# Side-chain changes in a minibinder against Helicobacter pylori phosphate acetyltransferase

This site on Helicobacter pylori phosphate acetyltransferase poses a mixed chemical problem. A strand offers backbone groups for hydrogen bonding, while nearby helices place nonpolar side chains among lysines and arginines. A binder must cover the nonpolar surface without leaving polar groups buried and unpaired.

Target sequence: MGLEKKAKKQIKKVVLPESEDERILKAAHRLNAMGAVGLILLGDKEAINSKNLNLNLENVEIIDPSTSHYREEFANSLYELRKSKGLSEQEAEQLVLDKTYFATMLVHSGYAHAMVSGVNHS

Starting minibinder, 70 residues: DEEEEFEGGFSFSVILPNGAQVKVSKNSLEVPGLEGESPEDRRLIRIVVRVMSEFYKEAEEEEEERRRRQ

Folding the sequences together gives this model.
Amino acid sequence: MGLEKKAKKQIKKVVLPESEDERILKAAHRLNAMGAVGLILLGDKEAINSKNLNLNLENVEIIDPSTSHYREEFANSLYELRKSKGLSEQEAEQLVLDKTYFATMLVHSGYAHAMVSGVNHS
Amino acid sequence: DEEEEFEGGFSFSVILPNGAQVKVSKNSLEVPGLEGESPEDRRLIRIVVRVMSEFYKEAEEEEEERRRRQ
């Protein structure tokens, strides 16, 4: 337990929530091949694999927020963090289905070290 | 310093557990979030930023070339 921190190398995980973007999938492939970071993609595994004809994402974790076993935990946590500002339990349950909110909860909870969030120009 | 550097067409952020952000666009990089990270974690974040930036830039260049052909 305490000795693991002295000698253990941990690969940190980064969440890429926008898995419908082919740029994200190509970057995940490159980062996975480099072996320097663990990756979590958010989305439907079959939909992602159907786009990926020649990309190796074998060791990349793919989580669908709508079916994930983290969903209830993250909804409860988000509610507790924001209830003093008026967020309801039902609102929290809906927000964690959003990939950006789910990725934020992965980072907040310590399951990932960072997330990448892209924006389109308006 | 009101330059026109934000006309790159893409931007993304790397968001850290403490809420700090590394903000990246085609022509600018704001890295205030890295000062609190260990040297090992800063290196990891720089690798992620570099790879993500490369793919965003390639996609933008391909789209620009496609427009020129029309």
């Amino acid at each position: 337990m305490g000795l693991e921190k002295k000698a253990k190398k941990q690969i940190k995980k980064v969440v890429l929530p926008e898995s419908e973007d082919e740029r994200i999938l190509k970057a995940a492939h490159r980062l996975n091949a480099m072996g320097a970071v663990g990756l979590i993609l958010l989305g439907d595994k079959e939909a992602i694999n159907s786009k990926n004809l020649n990309l190796n994402l074998e060791n990349v974790e793919i989580i669908d927020p709508s079916t994930s076993h983290y969903r209830e935990e993250f909804a409860n946590s988000l509610y507790e963090l924001r209830k003093s500002k008026g967020l309801s339990e039902q609102e929290a349950e809906q927000l964690v289905l959003d990939k950006t909110y789910f990725a934020t909860m992965l980072v907040h909870s310590g399951y990932a070290h960072a997330m990448v969030s892209g924006v389109n120009h308006s | 310093d009101e330059e026109e550097e934000f006309e790159g067409g893409f931007s993304f952020s790397v968001i850290l557990p403490n809420g700090a952000q590394v903000k990246v666009s085609k022509n600018s990089l704001e890295v205030p979030g890295l000062e609190g990270e260990s040297p090992e974690d800063r290196r990891l974040i720089r690798i992620v930023v570099r790879v993500m930036s490369e793919f965003y830039k390639e996609a933008e260049e391909e789209e620009e070339e496609r427009r020129r052909r029309q």

All structures and outcomes here are computed predictions, with no binding measured. Each trial alters the best design so far, called the baseline. Residues belong to the binder unless identified as the target's.

## The pairing strand and the helix

Trial 1 combines I15->V and Y56->I. I15, in the first strand, contacts target M115 and pairs with its backbone, while helix residue Y56 rests against target R23. Following these changes, the binder is predicted to bind more weakly. No reliable placement emerges, so contacts cannot explain the result, and the baseline stands.

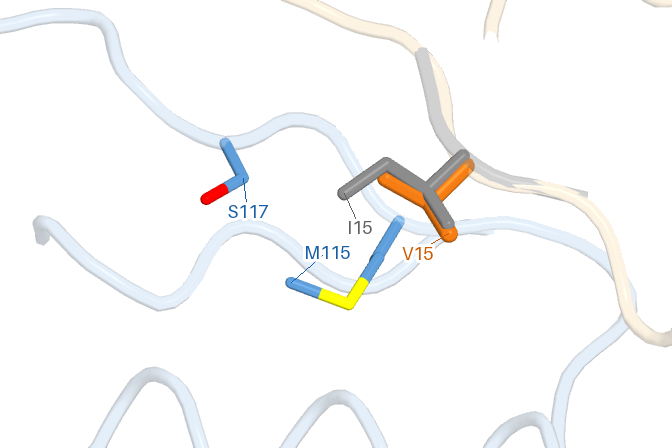
I15->V near target M115 and S117, with the old side chain gray, the new one orange and target residues blue. Dashes in these pictures mark polar contacts in a single prediction; the discussion ignores those that don't recur across predictions.

Trial 2 makes E5->L and M52->I. Loop residue E5 has no persistent target contact, and helix residue M52 lies against target A27. The pair is predicted to benefit binding and becomes the baseline. I52 touches target I24 as well as A27, while L5 remains free. Along the strand, S11 adds a hydrogen bond to the backbone of target V119, F12 reaches target G118, and I15 reaches target T104. The branched isoleucine may seat the helix better, although its effect is not isolated.

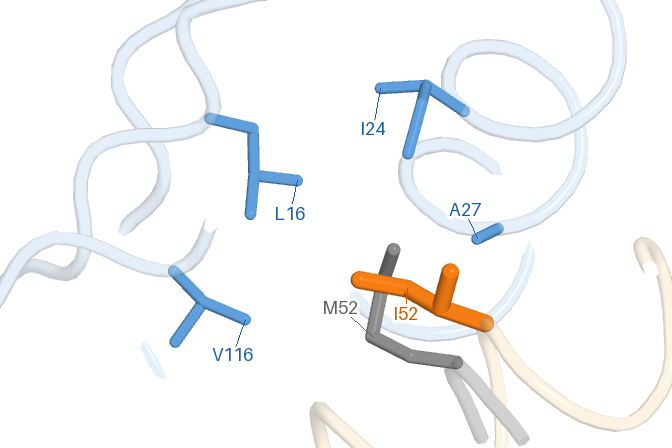
M52->I among target L16, I24, A27 and V116.

Trial 3 introduces V14->I and L44->D. Strand residue V14 grazes target A114, M115 and V116, and helix residue L44 contacts target V37. Predicted binding strength is far lower than for the baseline. I14 now rests on target V116 and D44 stays beside target V37, but the strand contacts gained in trial 2 disappear. Dehydrating a carboxylate against valine is one plausible cost.

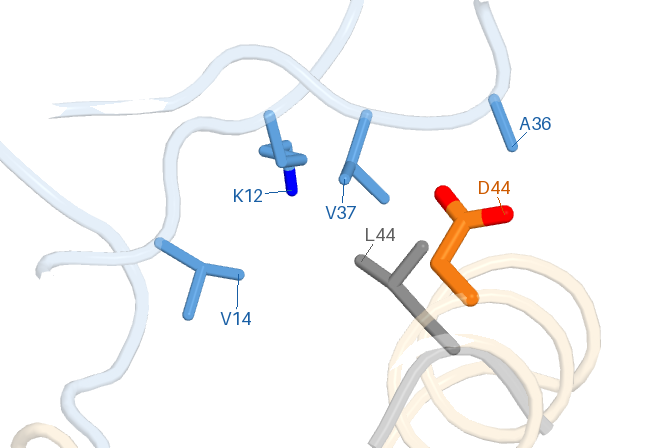
L44->D with target K12, V14, A36 and V37.

Trial 4 pairs V14->M with V49->M in the helix. Both valines lightly brush target V116. As a result of these changes, much of the predicted affinity is lost. M14 presses against target A114 and V116, and M49 remains marginal. Meanwhile V48 parts from target V116, I52 from target I24, and I15 from target T104. The longer side chains may crowd their neighbors out of position.

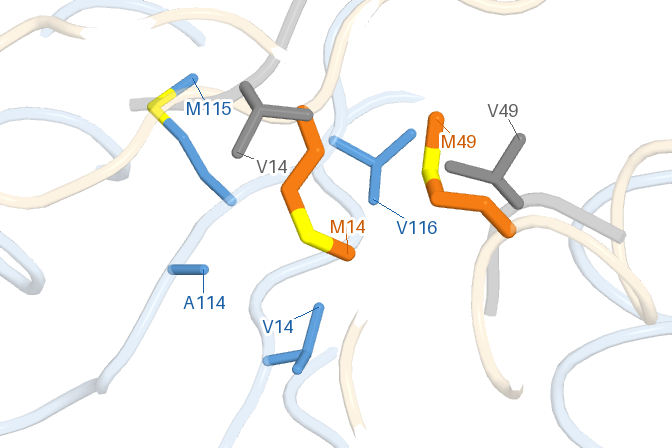
V14->M and V49->M near target V14, A114, M115 and V116.

Trial 5 adds hydroxyl groups through F6->Y and F12->Y. Loop residue F6 has no lasting target partner, whereas F12 lies across target V116, S117 and G118. After these changes, the binder is expected to bind far more loosely. Y6 stays free, and Y12 loses contact with target S117. Y56 gains a hydrogen bond to target D21 but leaves target G118, and P17 leaves target V107. A hydroxyl at position 12 may be hard to accommodate against the target strand.

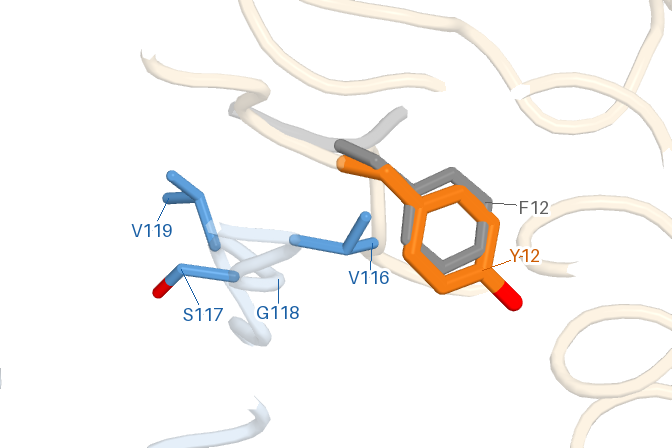
F12->Y beside target V116, S117, G118 and V119.

## The loop contacts and the nonpolar face

Trial 6 tests P17->E and L44->R. P17, just past the strand, touches target V107 and H113, and L44 meets target V37. Following these changes, modelled binding is weaker. Both new residues keep those partners, and E17 adds a backbone hydrogen bond with target H113, yet the strand gains of trial 2 are lost. Charged groups may be poorly suited to these valine neighbors.

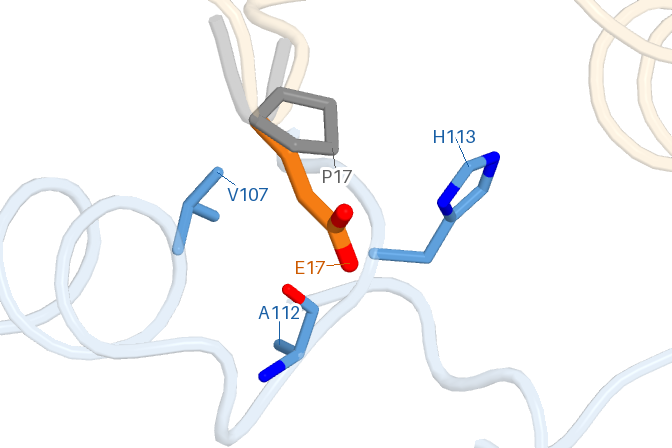
P17->E near target V107, A112 and H113.

Trial 7 applies I15->F and F55->W. I15 contacts target T104 and M115, while F55 spans target R23, K26, A27 and R30. Relative to the baseline, the pair is predicted to be strongly detrimental. The binder has no dependable position on the target. Either enlarged side chain could exceed the available space.

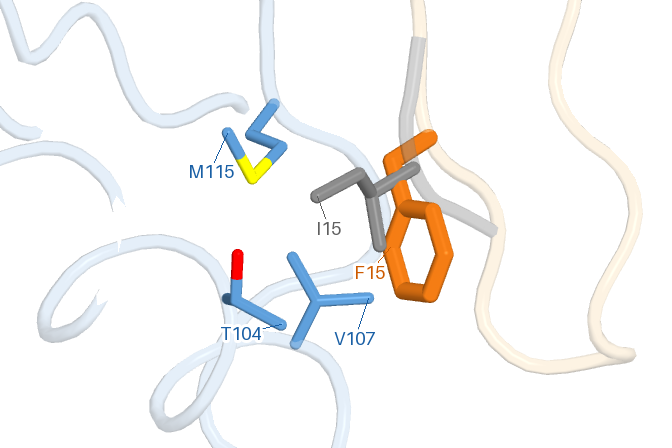
I15->F with target T104, V107 and M115.

Trial 8 combines F6->T, L44->Y, I52->Y and Y56->W. F6 is free, L44 meets target V37, I52 touches target I24 and A27, and Y56 touches target R23, I24 and G118. Computed binding strength falls far below the baseline's. The bound arrangement is uncertain, but so much added aromatic bulk may keep the helix from settling.

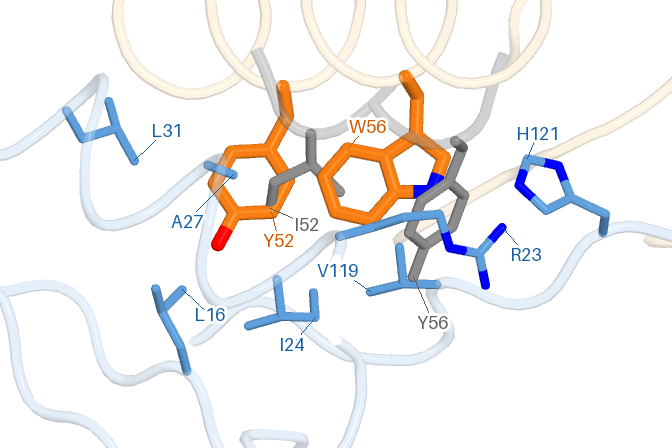
I52->Y and Y56->W among target residues including R23, I24, A27 and V119.

Trial 9 makes E37->L and the reversion I52->M. Loop residue E37 hydrogen-bonds to target H113, and I52 contacts target I24 and A27. As a result, predicted affinity drops sharply. L37 finds no stable partner, and M52 touches target A27 and V116 but misses target I24. F12 also leaves target G118, and I15 leaves target T104. This partly mirrors trial 2 and suggests a preference for isoleucine, although L37 may contribute.

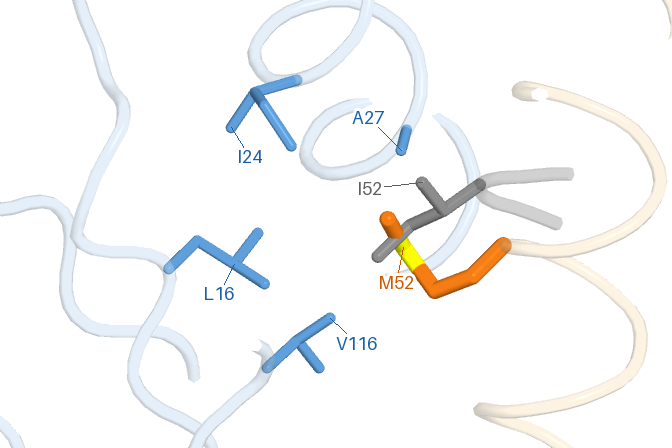
I52->M among target L16, I24, A27 and V116.

Trial 10 introduces E3->M, F12->L, L16->N and E54->L. E3 makes no regular contact, F12 covers target V116 through G118, L16 skims target V107, H113 and A114, and E54 forms a salt bridge with target R30. After these changes, the binder is predicted to bind much more loosely. Its placement is unresolved. Losing the aromatic ring, the leucine or the charge pair could each matter.

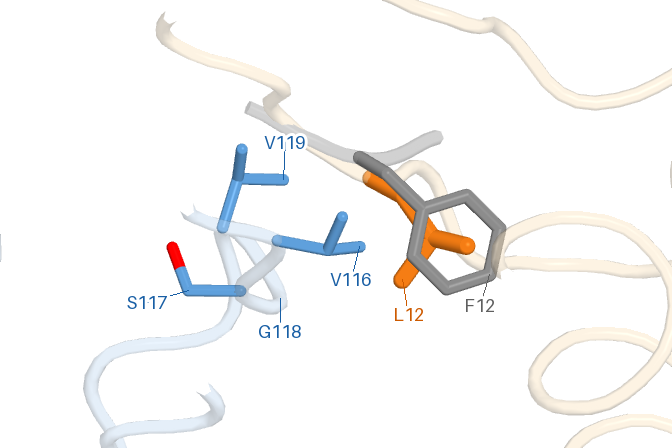
F12->L beside target V116, S117, G118 and V119.

Trial 11 changes adjacent strand residues, S13->W and V14->R. S13 pairs with the backbone of target S117, and V14 lightly touches target A114 through V116. Following these changes, the binder is expected to bind far more weakly. No well-defined complex results. Backbone pairing requires close approach, which a bulky ring or a long charged side chain could obstruct.

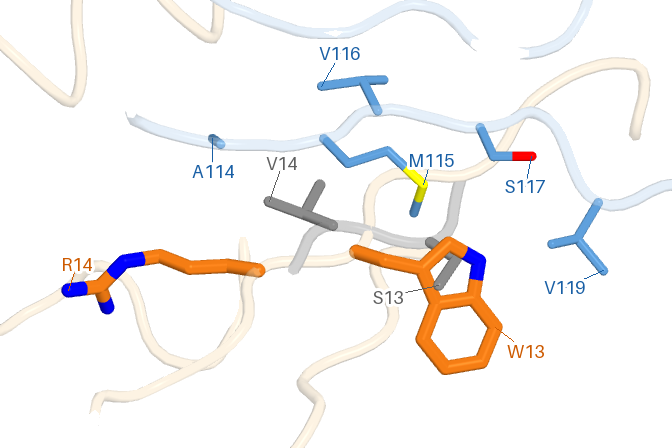
S13->W and V14->R near target A114 through S117 and V119, with the variant overlaid on the earlier design's pose.

## The helix's distal turns and the flanking loops

Trial 12 pairs F6->N with F55->L. F6 has no fixed contact, while F55 lies over target R23, K26, A27 and R30. The pair is likely detrimental to binding, according to the prediction. N6 remains free, L55 no longer reaches target R23, and I52 leaves target A27, although E58 gains a salt bridge with target R30. Leucine may cover this helical surface less completely than a phenyl ring.

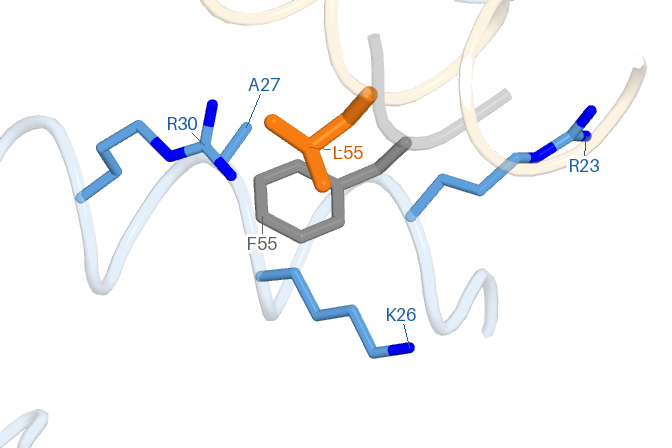
F55->L against target R23, K26, A27 and R30.

Trial 13 combines F55->W with A59->Q. A59 sits one turn beyond F55, and both touch target R23. Modelled binding strength is far lower than for the baseline. As in trial 7, the binder cannot be placed with confidence. The shared tryptophan is a reasonable suspect, but neither trial tests it alone.

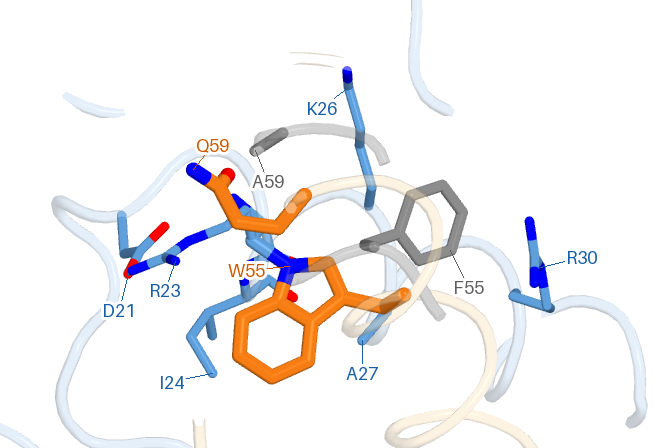
F55->W and A59->Q near target residues including R23, K26, A27 and R30.

Trial 14 makes F6->R and E37->K. F6 lacks a consistent partner, and E37 hydrogen-bonds to target H113. As a result of these changes, predicted affinity is neither appreciably gained nor lost, and the baseline is retained. Neither new residue engages the target steadily, so the E37 bond appears dispensable. The strand contacts gained in trial 2 also vanish, which cautions against using their loss alone to explain other outcomes.

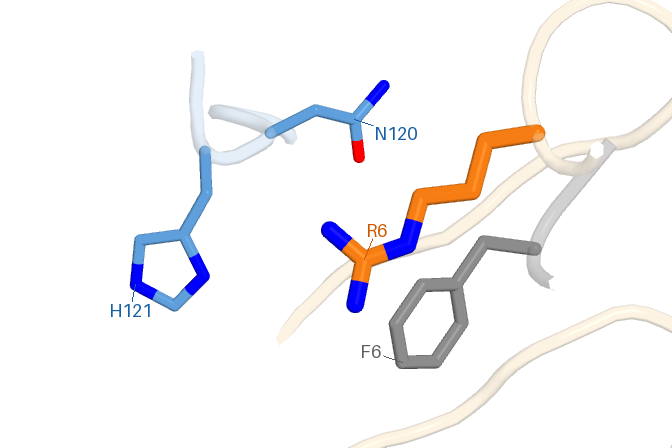
F6->R near target N120 and H121, with the old binder overlaid on the new pose.

Trial 15 applies E7->P, P17->R, E37->Q and I52->M. E7 is free, P17 touches target V107 and H113, E37 bonds to target H113, and I52 meets target I24 and A27. After these changes, the binder is predicted to bind more loosely. R17 contacts target V107 and hydrogen-bonds to the backbone of target G110, A112 and H113. However, P7 and Q37 have no stable partners, M52 makes only glancing contact, and S11 unpairs from target V119. These losses may outweigh the arginine's bonds.

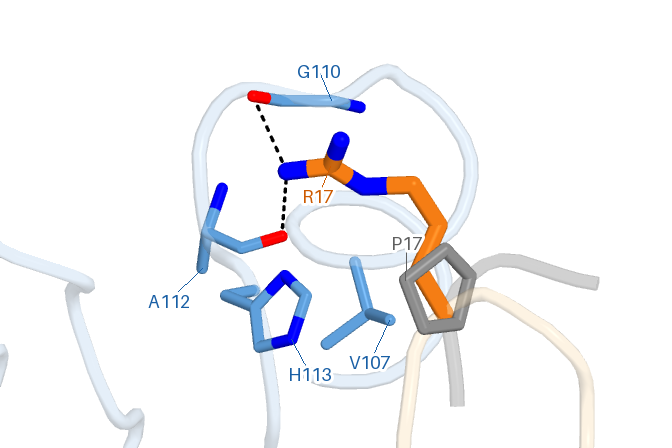
P17->R with target V107, G110, A112 and H113.

Trial 16 tests F6->Y, P17->R, A20->S and D41->N. F6 and A20 hold no target contact, P17 meets target V107 and H113, and D41 touches target H113 and forms a salt bridge with target K12. Following these changes, computed binding is weaker. Y6 and S20 stay free, while R17 contacts target V107 and G110 and bonds to the backbone of target A112. N41 trades the salt bridge for a hydrogen bond to target H113, possibly a poor exchange.

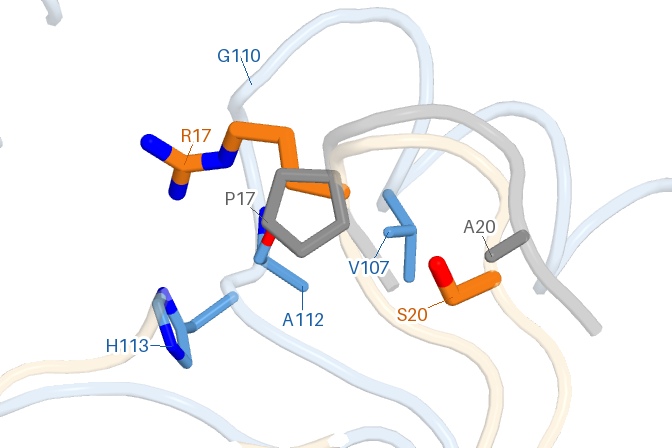
P17->R and A20->S, shown with target V107, G110, A112 and H113.

## The strand's flanks and the helix face

Trial 17 combines G9->P, P17->R, P32->E and Y56->F. The G9 backbone bonds to target H121, P17 touches target V107 and H113, P32 is free, and Y56 contacts target R23, I24 and G118. The set is predicted to be beneficial and becomes the baseline. R17 keeps target V107 and bonds to the backbone of target H108, and F56 contacts target R23, I24 and V119. L16 settles on target A114 and I52 on target V116. P9 and E32 make no lasting contact, and S11 unpairs from target V119. Removing the hydroxyl at position 56 may improve nonpolar packing, but no single change can be credited.

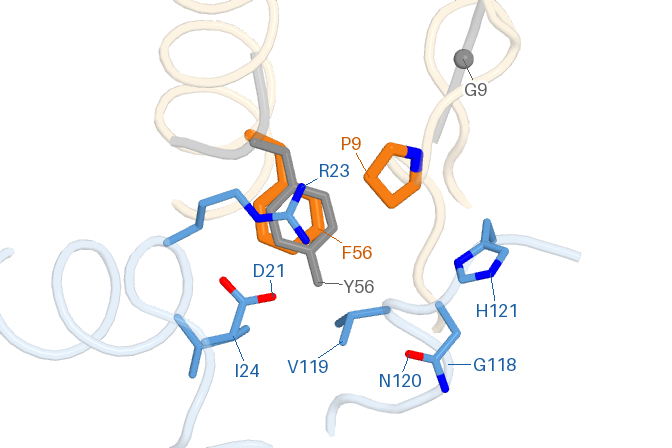
Y56->F and G9->P near target residues including R23, I24, V119 and H121.

Trial 18 introduces V51->E and F56->N. V51 sits among target A27, R30 and L31, and F56 meets target R23, I24 and V119. Predicted binding strength is far below that of the baseline. E51 touches target L31 and M34 and forms a salt bridge with target R30, but E54 loses its own. N56 disengages, and A59 leaves target R23. The variant apparently sacrifices nonpolar burial merely to exchange one charge pair for another.

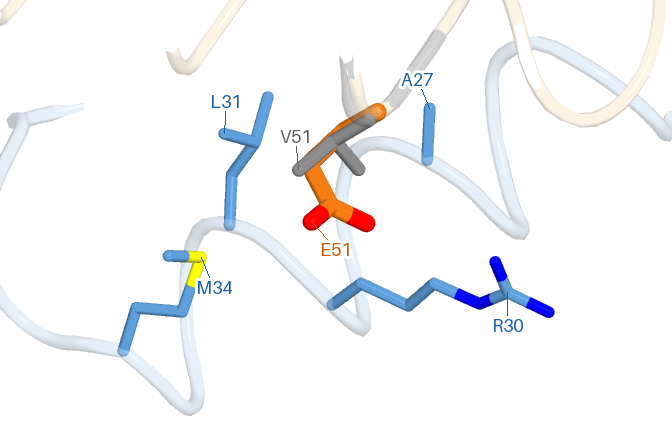
V51->E among target A27, R30, L31 and M34.

Trial 19 makes F10->W and S13->T. Loop residue F10 has no persistent contact, and S13 pairs with the backbone of target S117. After these changes, the binder is expected to bind tighter, and both are kept. W10 grazes target R23, T13 preserves the pairing, and R17 gains contact with target G110 and a backbone bond with target H113. Threonine's preference for strands may steady this segment, though the local contacts do not explain the gain.

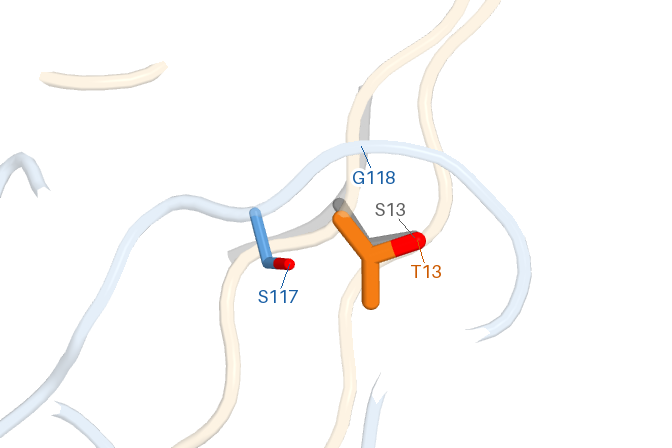
S13->T beside target S117 and G118.

## The interface as a whole

The best design is that of trial 19, predicted to bind far better than the start. It carries E5->L, G9->P, F10->W, S13->T, P17->R, P32->E, M52->I and Y56->F.

Final sequence: DEEELFEGPWSFTVILRNGAQVKVSKNSLEVEGLEGESPEDRRLIRIVVRVISEFFKEAEEEEEERRRRQ

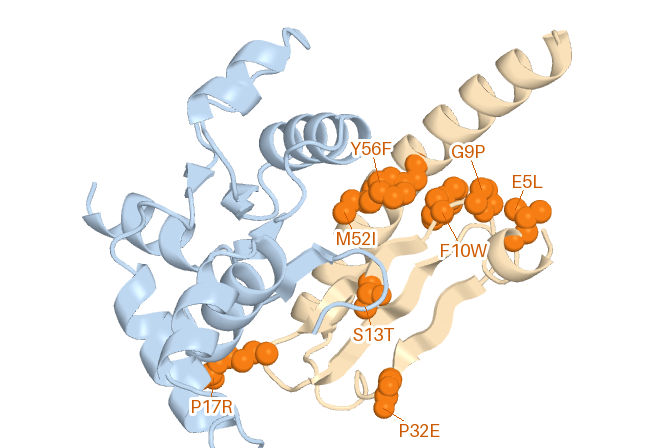
The final complex, with the target pale blue, the binder pale orange and side chains that differ from the start as orange spheres.

The predictions favor a binder strand whose positions 13 and 15 pair with the backbone of target S117 and M115. Compact, branched T13, V14 and I15 suit this stretch, flanked by F12 on target V116 and L16 on target A114. Arginine at 17 can bond to the target backbone, although it appears in both improved and weakened variants.

On the helix, the predictions favor aliphatic side chains followed by phenyl rings. L44 meets target V37, I47 meets target M34, V51 meets target A27 and L31, and I52 meets target V116. F55 and F56 cover the target helix around R23, with the small A59 alongside. Acidic D41 and E54 pair with target K12 and R30, respectively.

Because changes are always tested in groups, preferences at single positions remain inferences. With that limit, the predictions favor avoiding extra bulk at 14 and 15, tyrosine or leucine at 12, methionine or tyrosine at 52, tryptophan or leucine at 55, charges at 44 and 51, a small polar residue at 56, and loss of the acids at 41 and 54.